The target is a sugar-non-specific nuclease inhibitor NuiA-like protein from Pontibacter.

Target sequence: MDKALLQQELEKAAEGLLFMSETDAPLQFYYHETATAEPVDEELIATLAGKTAGKEVVTEDLTHFFRNMTNPHPDAGEEMLANAGKFQKLVATLQEHLTEVTVYKIQEQATKVLILGKTASGAIAGYETLVVET

Starting nanobody, numbered sequentially along the chain: QVQLVESGGGLVQPGGSLRLSCAASGFTLLYAHTYWVRQAPGKGPEWLSHMSAIFDFTKYTDSVKGRFTISRDNAKNTLYLQMNSLKPDDTAVYYCVARTRWPGRKEYWGQGTQVTVSS

All structures and binding changes here come from computational predictions rather than measurements.

Round 1 paired Y31F with I54T. The binder's Tyr31 had rested against target His73 and Ala76 and hydrogen-bonded to the backbone of Asn68 and His73, while the binder's Ile54 touched target Met20 and made a backbone hydrogen bond to Asn68. The variant was predicted to bind more weakly than the start. It could not be placed reliably, but losing the tyrosine hydroxyl, some hydrophobic surface, or both may have hurt.

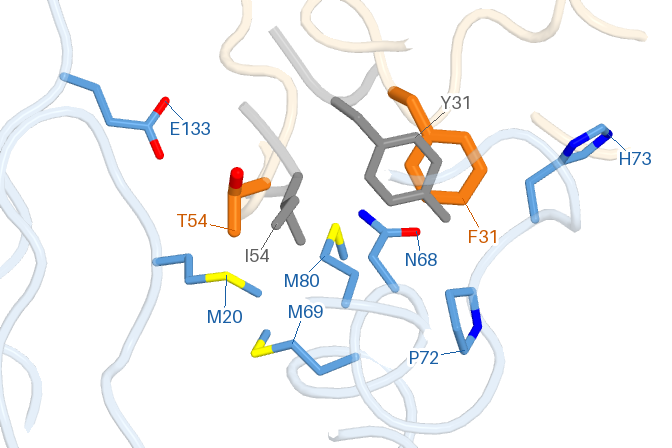
Y31F and I54T near target Met20, Asn68 and His73, with old side chains gray, new ones orange and target residues blue. These views use one predicted model apiece and draw its polar contacts as dashes; the text goes by what most predictions agree on, which may be fewer bonds.

Round 2 replaced the same tyrosine through Y31H and added A53E, at an alanine that had only grazed target Met20. The pair was computed to be unfavorable, with no dependable structure. Histidine may have fallen short of tyrosine's partners, or glutamate may have sat poorly beside a nonpolar methionine.

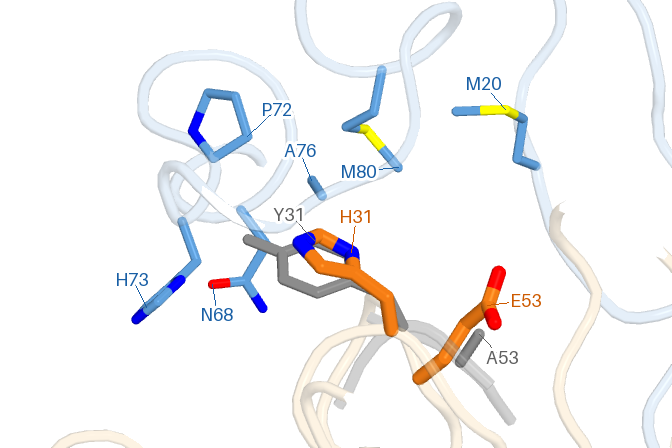
Y31H and A53E near target Met20, Asn68 and His73.

Round 3 combined Y31L, F55I and R101P. Besides Tyr31's contacts, this involved binder Phe55, nestled against target Phe19, Phe65 and Met69, and binder Arg101, which touched target Met20 and formed salt bridges with Asp24 and Glu79. Predicted binding was weaker. The new contacts were uncertain, although proline cannot form salt bridges and isoleucine would probably fill the hydrophobic patch less fully.

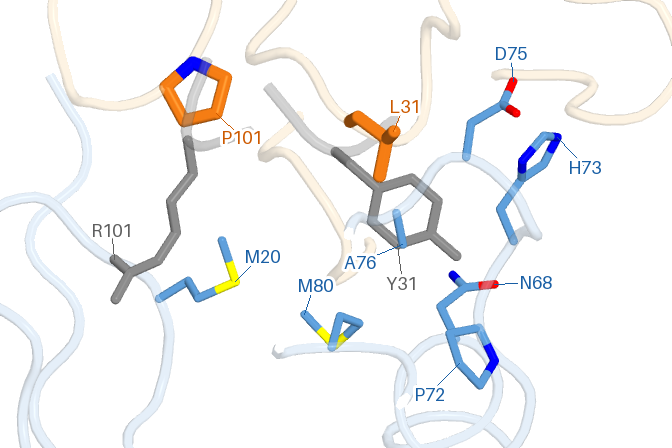
Y31L and R101P near target Met20, His73 and Ala76.

Round 4 introduced Y35R and F55Y. Binder Tyr35 had hydrogen-bonded to target Glu22, and binder Phe55 occupied the hydrophobic patch. This variant was predicted to bind much more tightly and became the best design so far. Its Tyr55 kept the ring's contacts, added target Val131 and hydrogen-bonded to the Met20 backbone. Its Arg35 bonded to the backbone of target Thr134, at the chain's acidic end, where a positive charge plausibly fitted. Elsewhere, binder Asp56 gained a salt bridge with target Arg67, while binder Tyr31 and His33 lost their bonds to the target backbone at Asn68 and Glu22. Neither mutation could be credited alone.

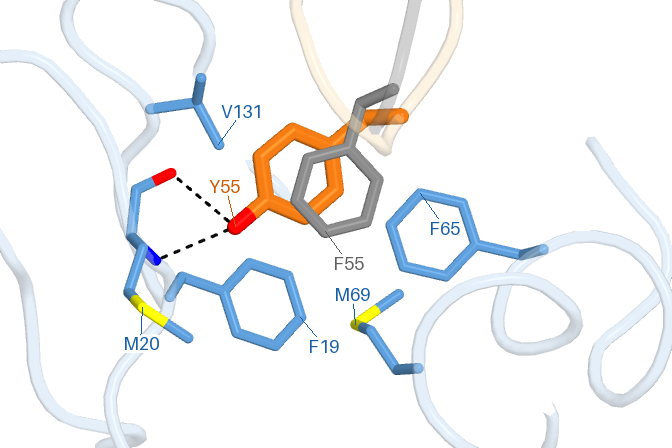
F55Y among target Phe19, Met20, Phe65, Met69 and Val131.

Round 5 applied Y55F and F57L to that design, altering the new tyrosine and a phenylalanine that lay across target Phe65, Lys105, Thr111, Val113 and Val131. The result was computed to be unfavorable. Binder Phe55 retained its packing but lacked the bond to target Met20, and binder Leu57 no longer reached target Phe65 or Val113. Either loss could have been responsible.

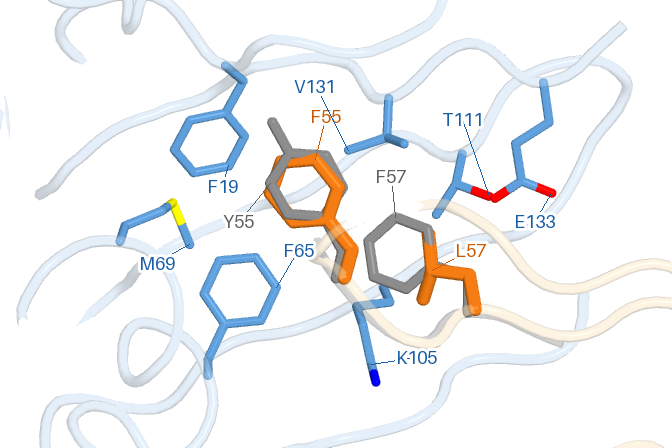
Y55F and F57L near target Phe19, Phe65, Thr111 and Val131.

Round 6 brought together Y31R, H33D and H50F. Binder Tyr31 still contacted target His73 and Ala76, while binder His33 leaned on target Glu133, which the binder's His50 only brushed. Predicted binding fell sharply. With no trustworthy arrangement of the complex, the cause remained open.

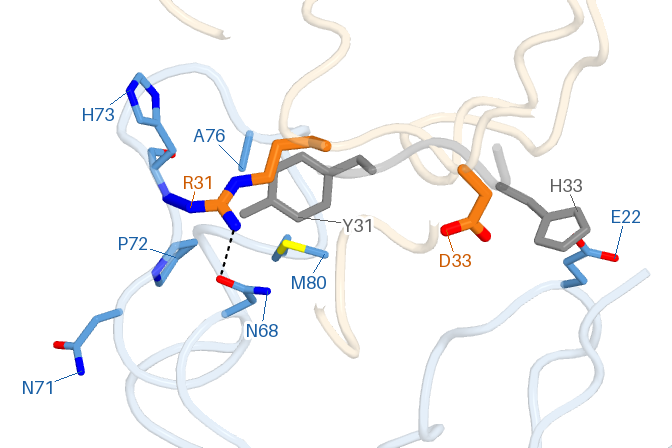
Y31R and H33D near target Glu22, His73 and Ala76.

Round 7 tested H33R, T58Y and W102H. In the binder, His33 had touched target Glu133, the Thr58 backbone had bonded to target Gln107, and Trp102 had covered target Met20 and Gly77. The variant was predicted to bind more weakly. Its Arg33 gained a bond to the target's Thr134 backbone, but its Tyr58 scarcely reached Gln107 and its His102 kept only Gly77. Those losses may have outweighed the new bond.

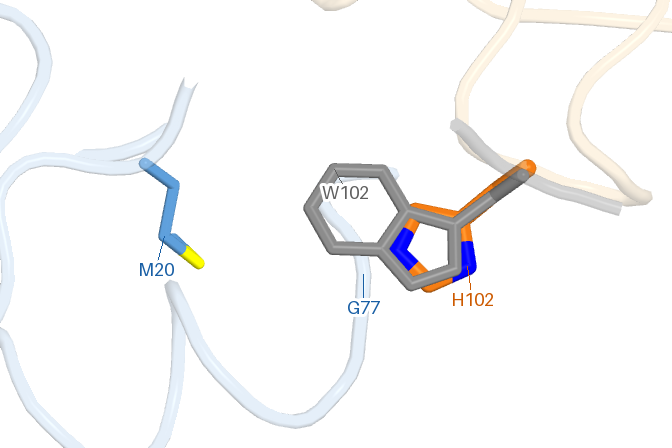
W102H beside target Met20 and Gly77.

Round 8 made Y31F, D56S and F57Y. The original residues had supplied, respectively, a bond to the target's His73 backbone, the salt bridge to its Arg67, and packing around its Thr111 and Val131. The combination was computed to be strongly unfavorable and gave no reliable complex. Removing a hydroxyl and a charge probably sacrificed polar contacts, though the added hydroxyl at 57 might also have been awkward.

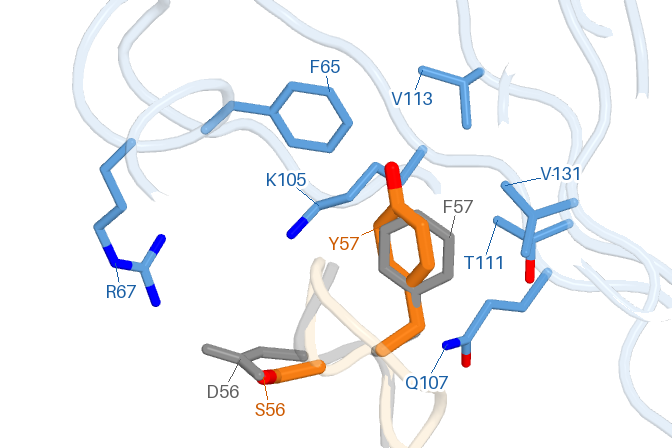
F57Y and D56S laid onto the earlier design's pose, near target Arg67, Thr111 and Val131.

Round 9 took H33D and H50F alone, replacing both binder histidines beside target Glu133. Weaker binding was predicted. Binder Phe50 settled against that glutamate, binder Asp33 just skimmed target Glu22, and binder Arg101 lost its salt bridge to target Glu79. Offering an acidic surface another acid and a nonpolar ring may have been a poor combination.

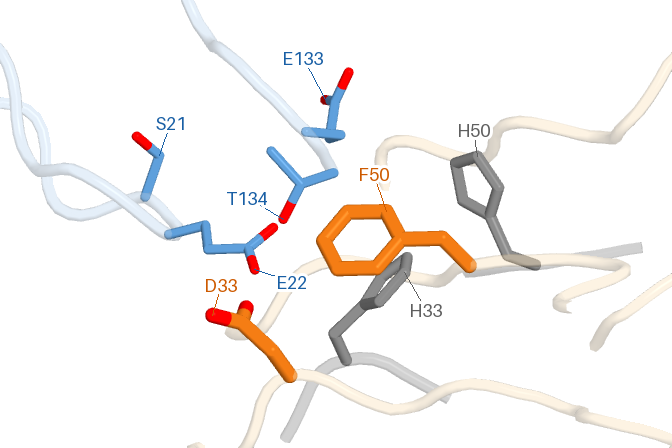
H33D and H50F near target Glu22, Glu133 and Thr134.

Round 10 paired Y31R with H50F, changing the tyrosine beside target His73 and the histidine near target Glu133. The variant was predicted to bind far more weakly, and its placement was unresolved. Every variant containing H50F had lost, which suggested a preference for a polar residue there, although that mutation was never isolated.

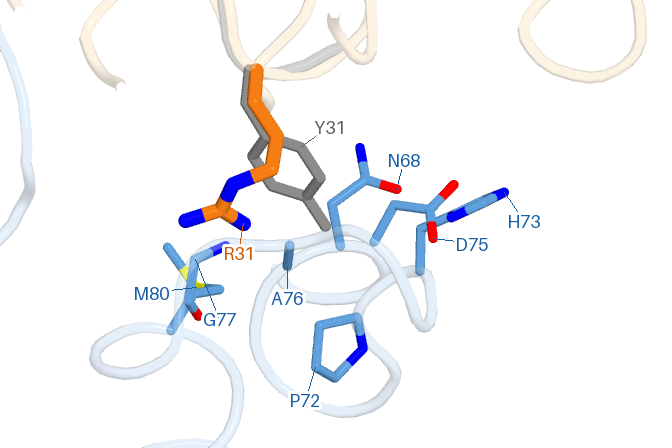
Y31R laid onto the earlier design's pose, near target His73, Ala76 and Met80.

Round 11 combined Y31R, F57I and P103L. Binder Tyr31 had contacted target His73 and Ala76, binder Phe57 had spanned the patch around target Val131, and binder Pro103 had no lasting partner. The set was computed to be favorable and was carried forward as the best design so far. The new Arg31 bonded to the target's Ala76 backbone and lay against its Met80. The new Ile57 kept target Thr111 and Val131, while Leu103 found no consistent contact. Binder His50 gained a hydrogen bond to target Glu133, though binder Arg35 and Arg101 lost their links to target Thr134 and Glu79. Arginine was thus acceptable at 31, and its earlier failures may have reflected the accompanying mutations.

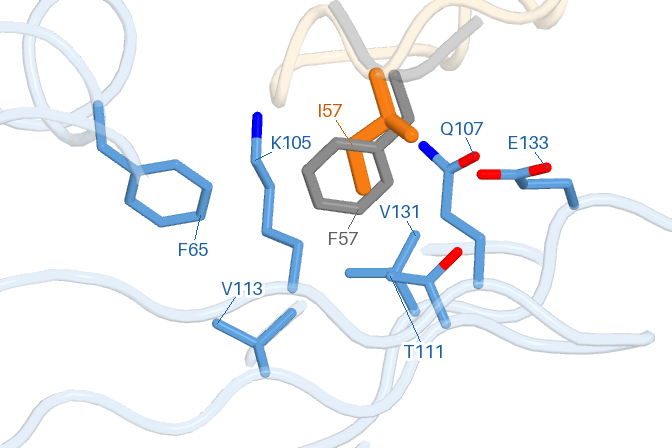
F57I near target Phe65, Thr111 and Val131.

Round 12 tried H33K and R101H. Binder His33 now touched target Glu22 and Glu133, while binder Arg101 engaged the target's Ser21 backbone, Glu22 and, through a salt bridge, Asp24. Much weaker binding was predicted, without a credible structure. Histidine, being shorter and mostly neutral, probably could not maintain that bridge, but the lysine may have contributed too.

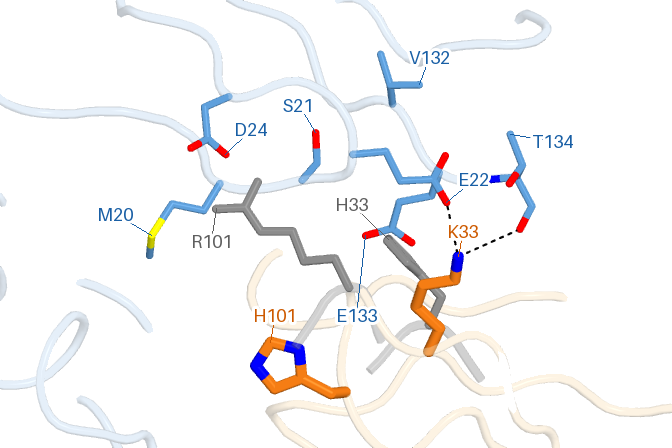
H33K and R101H near target Glu22, Asp24 and Glu133.

Round 13 introduced R31H and I57D, at residues that had contacted target Ala76 and Met80, and target Thr111 and Val131, respectively. These mutations were computed to be highly unfavorable. No new contacts could be trusted, but burying a carboxylate against valine would likely be costly, and histidine lacks arginine's reach.

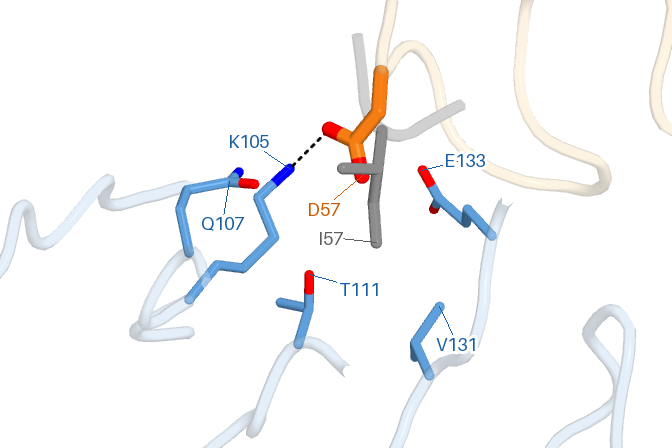
I57D near target Thr111, Val131 and Glu133.

Round 14 made H33F, I57T and R101I. The old side chains had met target Glu22 and Glu133, the Thr111 and Val131 patch, and the loop bearing Asp24, respectively. Predicted binding weakened greatly, and the geometry was uncertain. Nonpolar groups facing acids and a hydroxyl facing valine were all plausible mismatches.

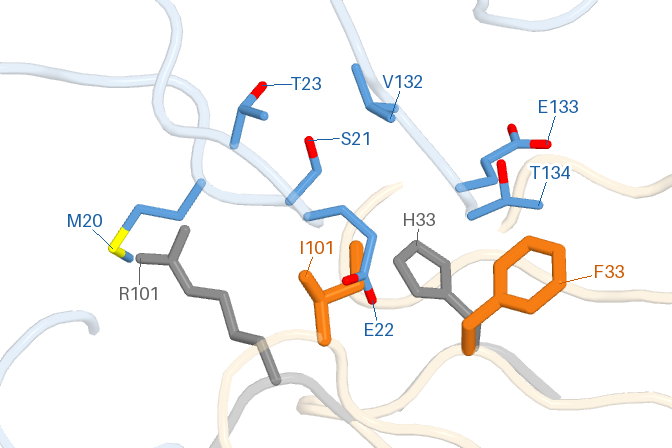
R101I and H33F laid onto the earlier design's pose, near target Ser21, Glu22 and Glu133.

Round 15 coupled H33D with S52G. Binder His33 had rested on target Glu22 and Glu133, and binder Ser52 also touched the latter. The variant was predicted to bind more tightly and became the best design so far. Its Asp33 hydrogen-bonded to the target's Thr134 backbone despite lying near both glutamates, and its Gly52 hardly touched Glu133. Binder Arg35 regained its bond to target Thr134, and binder Arg99 traded a salt bridge with target Glu22 for contact with that threonine. Charge alone would not explain this gain. Perhaps glycine allowed a local rearrangement while the arginines offset the repulsion. Unlike the earlier Asp33 variants, this one also retained His50.

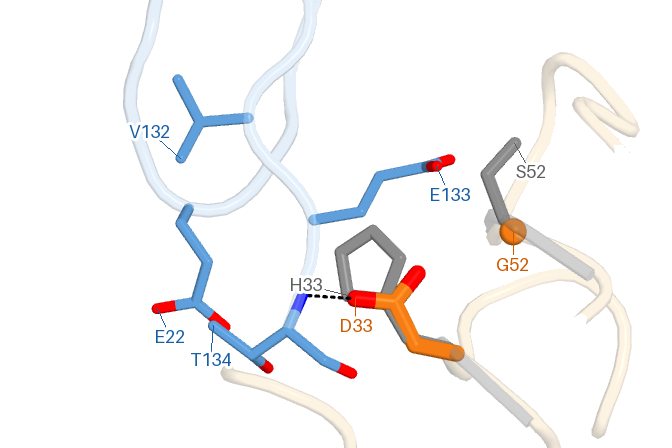
H33D and S52G near target Glu22, Glu133 and Thr134.

Round 16 tested H50A, Y55W and R99E. In the binder, His50 had bonded to target Glu133, Tyr55 had filled the hydrophobic patch, and Arg99 had touched target Thr134. The outcome was computed to be very unfavorable, with no convincing placement. A lost hydrogen bond, an oversized ring and another acid near the target's glutamates could each have mattered.

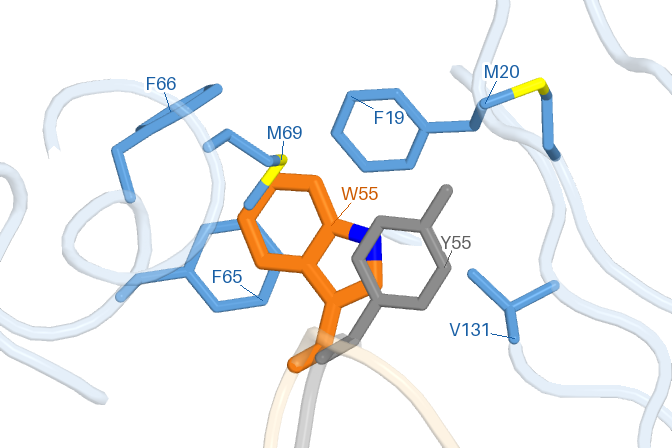
Y55W laid onto the earlier design's pose, among target Phe19, Met20, Phe65 and Met69.

The best design overall came from round 15 and was predicted to bind far more tightly than the start, with a confidently modelled interface. It carried Y31R, H33D, Y35R, S52G, F55Y, F57I and P103L.

Final sequence: QVQLVESGGGLVQPGGSLRLSCAASGFTLLRADTRWVRQAPGKGPEWLSHMGAIYDITKYTDSVKGRFTISRDNAKNTLYLQMNSLKPDDTAVYYCVARTRWLGRKEYWGQGTQVTVSS

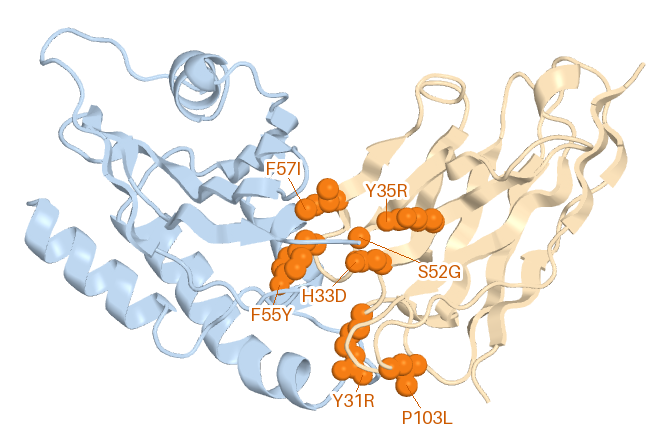
The final complex, with the target pale blue, the binder pale orange and side chains that differ from the start as orange spheres.

The predictions favored a hydrophobic center ringed by polar contacts. At the center, binder position 55 suited tyrosine, whose ring met target Phe19, Phe65 and Met69 while it bonded to the Met20 backbone. Position 57 suited a nonpolar residue such as isoleucine against target Thr111 and Val131. Around them, binder Arg31, Arg101 and Asp56 formed salt bridges with target Glu79, Asp24 and Arg67, respectively, and binder Trp102 covered target Met20. Binder His50 hydrogen-bonded to target Glu133, and binder Asp33 and Arg35 to the target's Thr134 backbone.

The predictions disfavored variants that replaced the binder's Arg101, His50 or Tyr55, or put a polar group at 57. Because mutations always came in groups, these preferences were inferred from combinations, and both Arg31 and Asp33 appeared in losing as well as winning designs.